Substitutions in an antibody Fv modelled against a Lacticaseibacillus Xre-family regulator

The starting design was an antibody Fv set against an Xre-family transcriptional regulator from Lacticaseibacillus. All structures and outcomes described here were computed predictions, untested by experiment.

Target sequence: MLLSGEQIKQLRNARRISQVDLSRATGLSASLISSYEAGTRNVTQEASDKIAIAFNGITPINPAERTQTADLDDDKTLVKMNGIPLMPAEKALLKALAKAMLDQRK

Starting design: VH: QVQLQQWGAGLLKPSETLSLTCAVYGGSFTNFIDSWIRQPPGKGLEWIGEIHSSGDPDYNPSLKSRVTMSVDTSKNQFSLKVSSVTAADTAVYFCARLDVDDPSKYVWGKGTTVTVSS VL: QSVLTQPPSASGTPGQRVSISCSGSSSNIGGNAVWWYQQLPGTAPKLLIFQNDKRPSGVPDRFSGSKSGTSASLAISGLRSEDEADYYCAAYDDDLDMQVFGTGTKVTVL

In silico complex, binder last:
């Protein structure tokens, strides 16, 4: 599949990398990448393949990570405080307290 | 509103070096391509070359041995030098900036008339 | 010899449609996007069409671009006196490794 300049721009922005960073990852010049994104030059298949390989090695920043919910009663849910995972016994105490508080609601 | 202002010596003798500077006012640019284009009297447009905001240049192969471009991102300026000028270099010289993130914003300067005398 | 060939002139009366051709090759128009510029008398070129057929903000929709094979066309519908200018096509040429401009077309409004 041949990447478009618009797709290159979108995929690069999702990873928060510069055209210079992508240049380093692909071996293509920053000027050439800029020309692809600006639409002054069409992307060749060879360049598209190099860019796609580079993107597969760089993880996008997922905006959904900023708004997450978790069910405390789910045993598979990892719970942290200040970046430190709670031990199973600590999590069990939190569950018991939360259940008691919810039971008091009508 | 983006505006380009260009300056440099407009009258040169053969063998001298043409030196032009272009300053960009307005807008906010992260990724851009700066170009120089010339137009001999009564003739069409000729691309001299371009330089990416990282300083990576690309020159017209027929002029490459005589041309140097630079970009100063801190001053929002870019420049052109053409060495060993002859009468064939007589033209109006335009600077231009292409916003890579919005190519509809490709803005040209008003031009500088350069005359190479005998 | 120019790489991109345009007719030297085109003319019409107010309200008419005028088309300007731009003939190239597989190394330029065939492989890369076409850009169009308007140059009013005594002024710098101004971007009119980018990426074959897209209009910048502020360019009237009576200007349209198209591309087929190795040729491109600029159409001006509803011709007005302020459209009297020189028009240039441009594309990158993969064989020459440079941007190339068309020979230019002078549009006259009669």
């Amino acid at each position: 599949m041949l990447l478009s300049g618009e797709q290159i721009k979108q995929l690069r922005n999702a990873r928060r990398i510069s055209q210079v960073d992508l240049s380093r990852a692909t071996g293509l010049s920053a000027s050439l990448i800029s020309s692809y994104e600006a639409g002054t030059r069409n992307v060749t298949q060879e360049a598209s393949d190099k860019i796609a390989i580079a993107f597969n090695g760089i993880t996008p920043i997922n905006p959904a990570e900023r708004t997450q919910t978790a069910d405390l009663d789910d045993d598979k849910t990892l719970v942290k405080m200040n970046g430190i995972p709670l031990m199973p016994a600590e999590k069990a105490l939190l569950k018991a307290l939360a259940k008691a508080m919810l039971d008091q609601r009508k | 509103q983006v505006q380009l202002q260009q300056w440099g010596a407009g009258l040169l003798k053969p063998s001298e070096t043409l030196s032009l500077t272009c300053a960009v006012y307005g807008g906010s640019f992260t990724n851009f391509i700066d170009s120089w284009i010339r137009q001999p009297p009564g003739k069409g447009l000729e691309w001299i070359g371009e330089i990416h905001s990282s300083g990576d240049p690309d020159y017209n192969p027929s002029l490459k041995s005589r041309v140097t471009m630079s970009v100063d991102t801190s001053k929002n300026q870019f420049s052109l030098k053409v060495s060993s000028v002859t009468a064939a270099d007589t033209a109006v010289y335009f600077c231009a900036r292409l916003d890579v993130d919005d190519p509809s914003k490709y803005v040209w300067g008003k031009g500088t008339t350069v005359t190479v005398s005998s | 010899q120019s790489v991109l060939t345009q007719p030297p002139s085109a003319s019409g009366t107010p309200g008419q449609r005028v088309s300007i051709s731009c003939s190239g090759s597989s190394s330029n128009i065939g492989g890369n996007a076409v850009w169009w510029y308007q140059q009013l008398p005594g002024t710098a070129p101004k971007l009119l069409i980018f990426q074959n057929d897209k209009r910048p903000s502020g360019v009237p929709d009576r200007f349209s671009g198209s591309k087929s094979g190795t040729s491109a066309s600029l159409a001006i519908s509803g011709l007005r006196s302020e459209d009297e200018a020189d028009y240039y096509c441009a594309a990158y040429d993969d064989d020459l490794d440079m941007q190339v401009f068309g020979t230019g077309t002078k549009v006259t409004v009669l």

Binder residues are marked HC (heavy chain) or LC (light chain) and numbered sequentially along each chain; unmarked residues belong to the target. The HC lay mainly against helices, with HC His52 hydrogen-bonding to Gln19 and Ser34, HC Asp56 to the Ser31 backbone, and CDR-H3 meeting Lys9, Ser34, Glu37 and Ala38. The LC covered Ala38 and the adjoining loop through Thr40, Arg41 and Asn42. This design was the first running best.

1. With LC aspartate 94 changed to threonine, the modelled complex seemed more loosely bound. The aspartate, in CDR-L3, had only grazed Arg41, and the variant could not be placed reliably. Losing a negative charge near that arginine may have mattered, although no new contacts were available to show it.

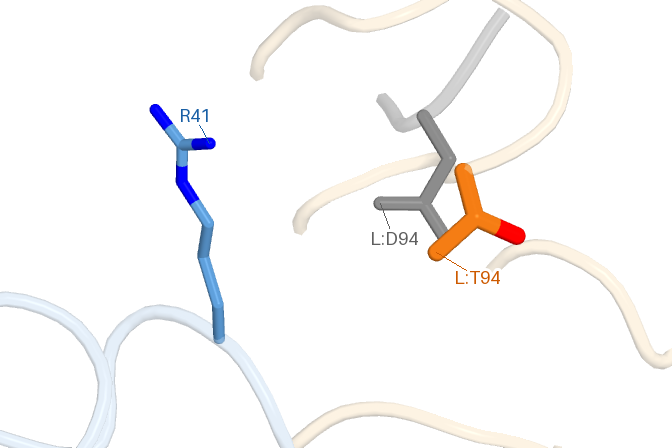
LC aspartate 94 to threonine beside Arg41, with the old side chain gray, the new one orange and target residues blue. Throughout, dashed lines are the polar contacts of just the one model drawn; the text goes by what most predictions agree on, which may be fewer bonds.

2. Judged against the running best, the HC histidine 52 to lysine variant had a predicted hold neither firmer nor looser. In CDR-H2, hydrogen bonds to Gln19 and Ser34 gave way to bonds to Ser31 and Ser35. This serine-rich surface apparently accepted either polar side chain, and histidine was retained.

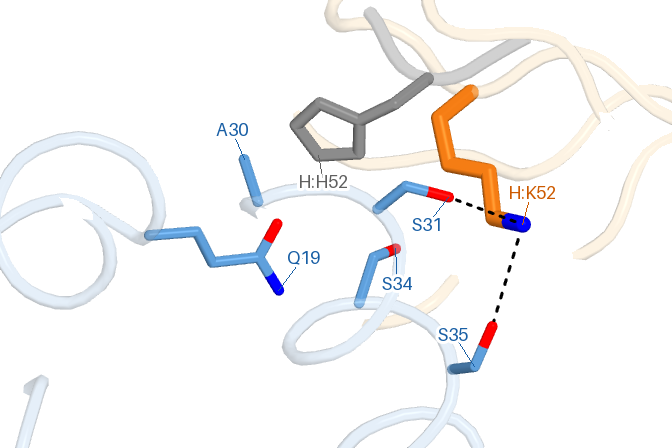
HC histidine 52 to lysine, with Gln19, Ala30, Ser31, Ser34 and Ser35.

3. For LC asparagine 32 to glutamate, tighter binding was computed. This CDR-L1 position kept its hydrogen bond to the Asn42 backbone and now also rested against Arg41 and Asn42. Greater reach and a negative charge beside the arginine probably both contributed. The variant became the running best.

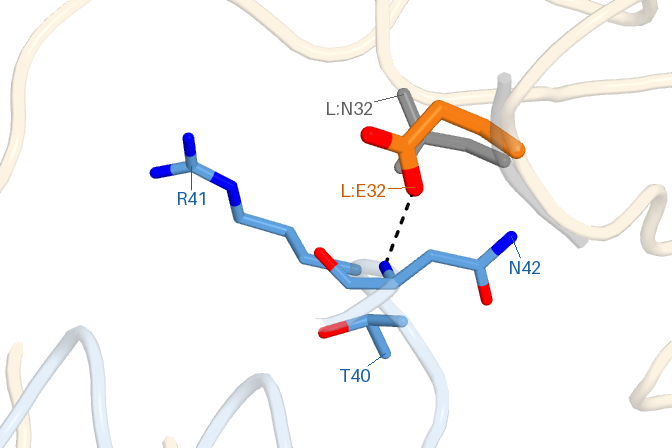
LC asparagine 32 to glutamate, with Thr40, Arg41 and Asn42.

4. For the variant combining HC histidine 52 to leucine with LC glutamine 51 to lysine, predicted affinity fell. Leucine preserved the packing but could not hydrogen-bond to Gln19 or Ser34, and HC Asp56 lost its bonds to the target backbone. The lysine, in CDR-L2, exchanged a bond to the Ala38 backbone for a salt bridge with Glu6. New salt bridges, there and at Arg41, seemingly did not repay the lost hydrogen bonds, though neither substitution was tested alone.

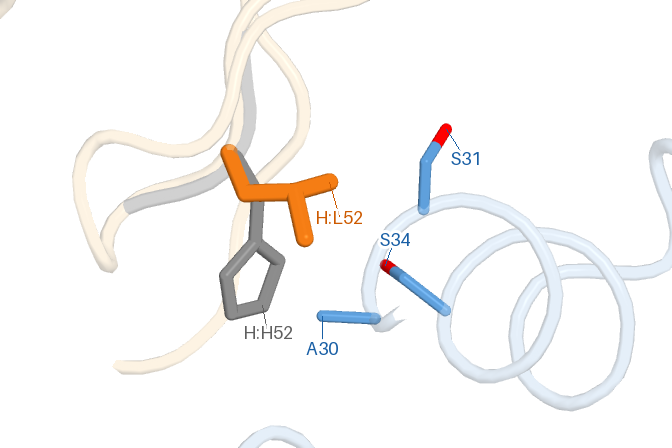
HC histidine 52 to leucine near Ala30, Ser31 and Ser34, with the old binder superposed on the new pose.

5. Changing HC valine 100 to methionine seemed to hurt predicted binding. The CDR-H3 valine had nestled against Ser34, Glu37 and Ala38. Methionine touched Ser35 in place of Glu37, while HC Ile33 and HC His52 ceased to pack against Ser34, suggesting that the longer side chain disturbed its neighbours.

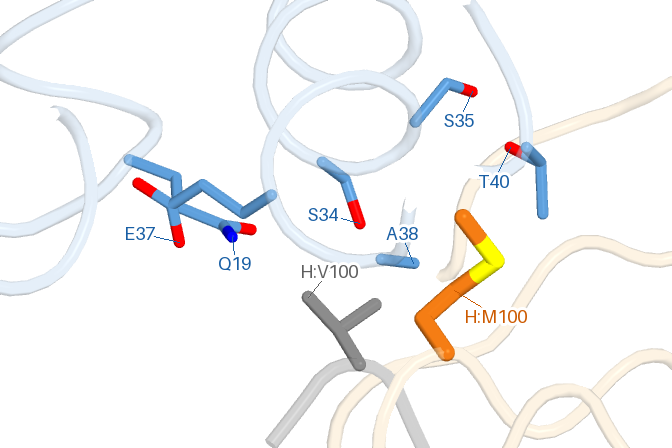
HC valine 100 to methionine, with Ser34, Ser35, Glu37 and Ala38 among the surrounding residues.

6. Given HC asparagine 31 to aspartate, modelled binding stayed level. This CDR-H1 residue remained against Gln19 and gained a salt bridge with Arg12. The cost of stripping water from the paired charges may have cancelled their attraction, and the substitution was not carried forward.

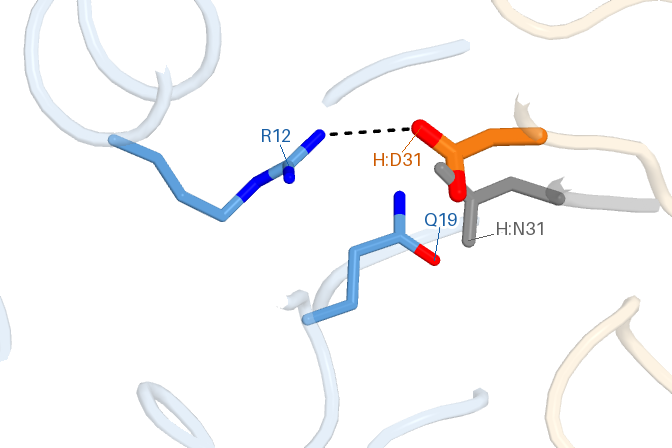
HC asparagine 31 to aspartate, with Arg12 and Gln19.

7. With HC aspartate 101 changed to lysine, the predicted complex seemed far more loosely bound. Although close to the like-charged Glu37, this CDR-H3 aspartate had held Lys9 through a salt bridge and a backbone hydrogen bond. No dependable pose emerged for the variant, but repulsion from Lys9 was a plausible cause.

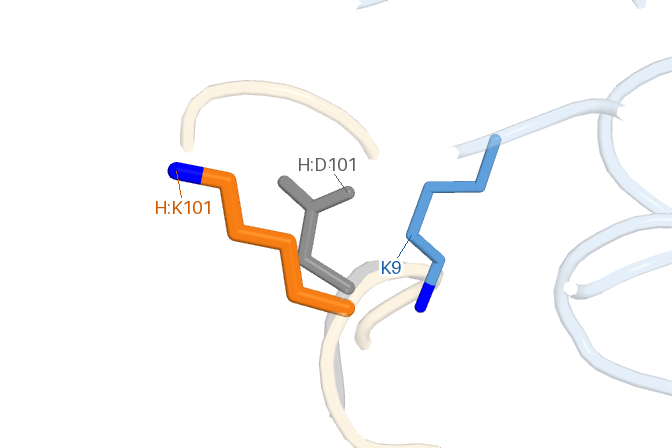
HC aspartate 101 to lysine beside Lys9.

8. Against the running best, the LC glutamine 99 to arginine variant had a firmer predicted hold. The CDR-L3 glutamine had scarcely reached Thr40, whereas arginine hydrogen-bonded to Ser35 and to both the side chain and backbone of Thr40. Its length and donor-rich tip appeared to engage oxygens previously out of reach. It joined LC Glu32 in the running best.

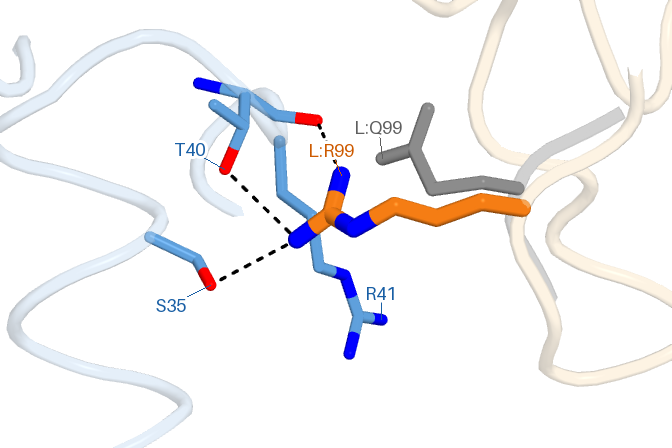
LC glutamine 99 to arginine, with Ser35, Thr40 and Arg41.

9. For HC glutamate 50 to arginine together with LC glutamate 32 to arginine, much weaker binding was computed. HC Glu50, in CDR-H2, had only brushed Ser35, while LC Glu32 had lain against Arg41 and Asn42. The variant's placement was uncertain. Repulsion between LC Arg32 and Arg41 was plausible, but the HC substitution could also have been responsible.

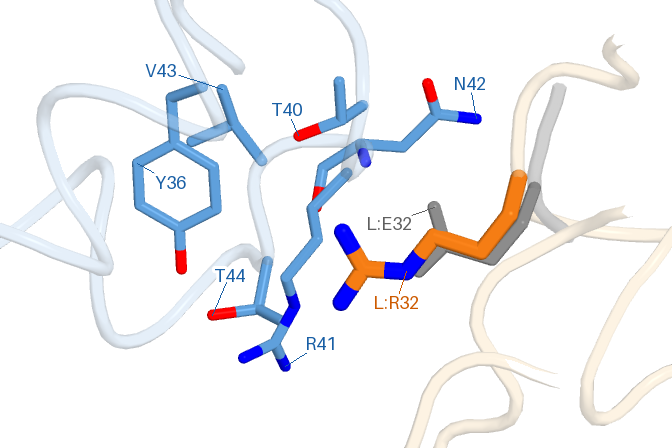
LC glutamate 32 to arginine near Thr40, Arg41 and Asn42, with the variant superposed on the earlier design's pose.

10. For the variant carrying HC aspartate 56 to asparagine and LC glutamate 32 to glutamine, expected affinity fell. In CDR-H2, asparagine gained a hydrogen bond to Ser29 but lost the bond to the Ala30 backbone and part of the network with Ser31. Glutamine reproduced the glutamate's contacts. The altered network, or the loss of either negative charge, could have explained the decline.

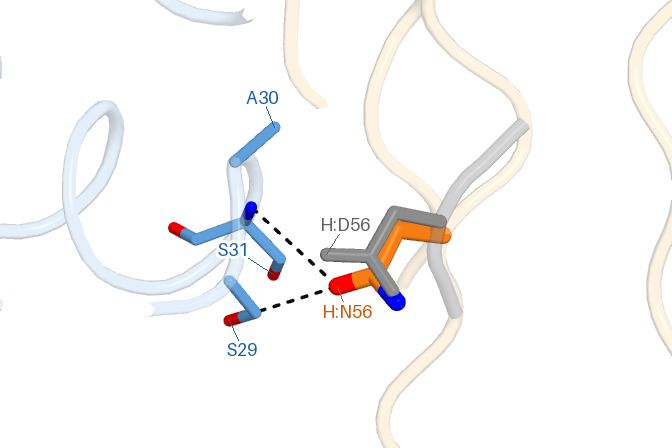
HC aspartate 56 to asparagine, with Ser29, Ala30 and Ser31.

11. Pairing HC asparagine 31 to tyrosine with HC aspartate 56 to glutamate seemed to help predicted binding greatly. Tyrosine stayed against Gln19 and added both packing and a hydrogen bond with Arg12. Glutamate kept the bonds to Ser31 and to the backbones of Ala30 and Ser31, and now packed against both residues. An aromatic ring offers arginine a broad surface, and a carboxylate suits exposed backbone amides at the start of a helix, so either could have contributed. Both entered the running best.

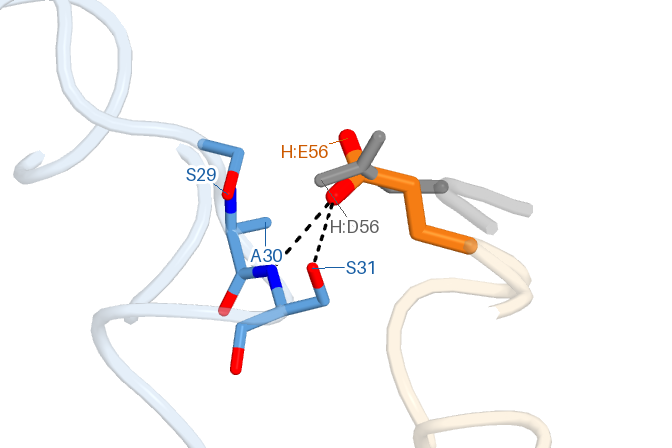
HC aspartate 56 to glutamate, with Ser29, Ala30 and Ser31.

12. With HC isoleucine 33 to leucine and LC glutamine 51 to leucine, the modelled complex seemed much more loosely bound. HC Leu33, in CDR-H1, packed against Ser31 and Ser34, whereas isoleucine had made only glancing contacts. LC Leu51 touched Gly39 but forfeited the bond to the Ala38 backbone, and HC Tyr31 parted from Arg12. These losses probably outweighed the added packing, although the substitutions' effects could not be separated.

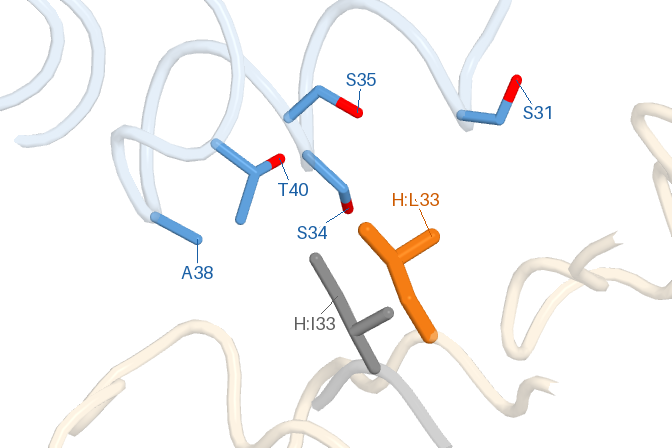
HC isoleucine 33 to leucine, with Ser31, Ser34, Ser35, Ala38 and Thr40.

13. Compared with the running best, the HC valine 100 to lysine variant had a looser predicted hold. Valine had packed against Glu37 and Ala38 and bonded to Lys9 through its backbone. Lysine instead lay against Lys9 and near Arg12, both positive, and the binder's other contacts with Ala38 lapsed. As with methionine, a long side chain appeared ill-suited here.

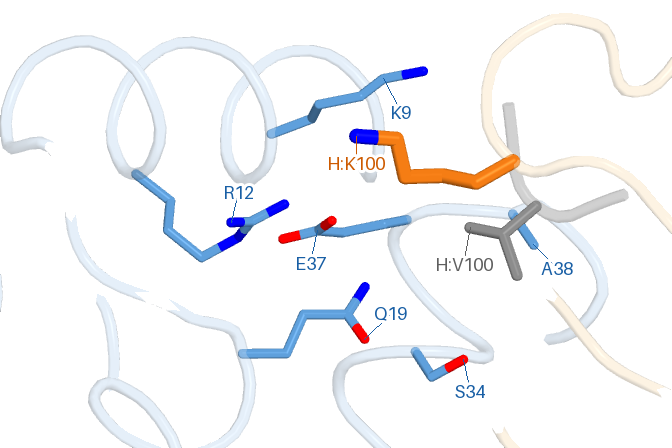
HC valine 100 to lysine, with Lys9, Arg12, Gln19, Ser34, Glu37 and Ala38.

14. For HC tyrosine 31 to glutamate with LC glutamate 32 to asparagine, far weaker binding was computed. HC Glu31 still met Gln19 but did not engage Arg12, despite its complementary charge. LC Asn32 kept the bond to the Asn42 backbone but no longer rested on Arg41. Each substitution thus gave up contact with a target arginine, and either loss may have been costly.

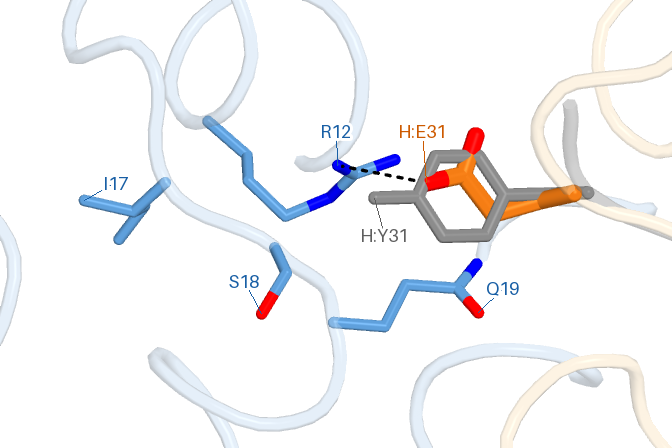
HC tyrosine 31 to glutamate, with Arg12, Ile17, Ser18 and Gln19.

15. Given HC isoleucine 33 to aspartate and LC glutamine 51 to leucine, predicted binding dropped sharply. Aspartate replaced marginal contacts with a hydrogen bond to Ser34, while HC His52 lost its own bond to that serine. Leucine again traded the Ala38 backbone bond for contact with Gly39. Its presence here and in variant 12 cast suspicion on it, but HC Ile33 had been replaced on both occasions too.

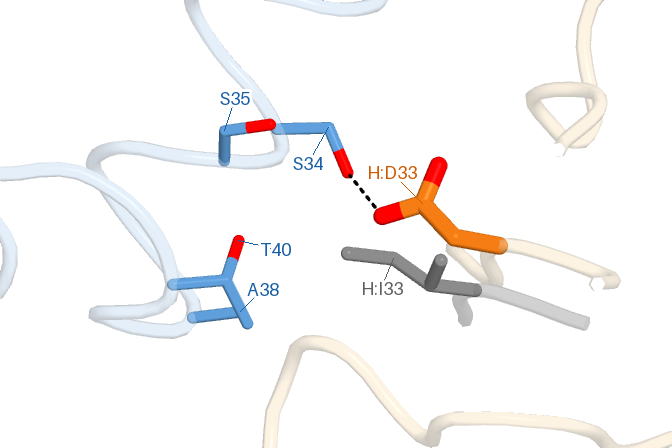
HC isoleucine 33 to aspartate, with Ser34, Ser35, Ala38 and Thr40.

The best design overall was variant 11, carrying HC Tyr31, HC Glu56, LC Glu32 and LC Arg99. It was predicted to bind far better than the starting design, and its interface was modelled with confidence.

Final design: VH: QVQLQQWGAGLLKPSETLSLTCAVYGGSFTYFIDSWIRQPPGKGLEWIGEIHSSGEPDYNPSLKSRVTMSVDTSKNQFSLKVSSVTAADTAVYFCARLDVDDPSKYVWGKGTTVTVSS VL: QSVLTQPPSASGTPGQRVSISCSGSSSNIGGEAVWWYQQLPGTAPKLLIFQNDKRPSGVPDRFSGSKSGTSASLAISGLRSEDEADYYCAAYDDDLDMRVFGTGTKVTVL

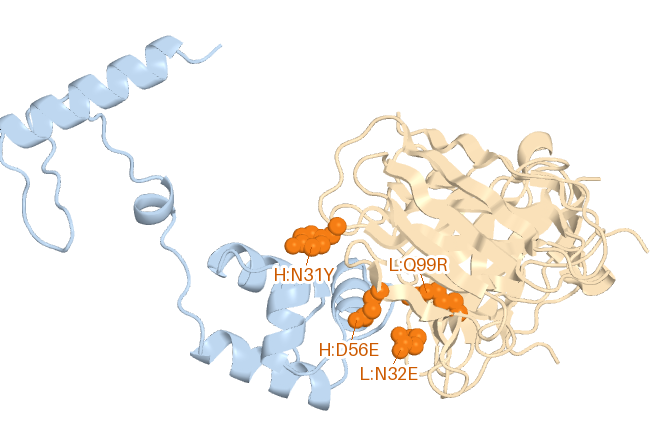
The whole final complex, with the target pale blue, the binder pale orange and side chains differing from the start as orange spheres.

Taken together, the predictions favoured polar side chains long enough to combine hydrogen bonding with packing. Along the target's loop, they favoured acidic residues at LC 32 and LC 94 beside Arg41, and arginine at LC 99 reaching Ser35 and Thr40; LC Trp35 and LC Tyr92 also met this loop but were never varied. On the helices, they favoured the pairing of tyrosine at HC 31, against Arg12 and Gln19, with glutamate at HC 56, against Ala30 and Ser31. They also supported keeping a compact valine at HC 100 and aspartate at HC 101, and avoiding long side chains at the former or positive charge near Lys9 and Arg12. More tentatively, since the evidence came from paired substitutions, they argued against positive charge at LC 32, replacing HC Ile33, and exchanging the hydrogen-bonding side chains at HC 52 or LC 51 for leucine.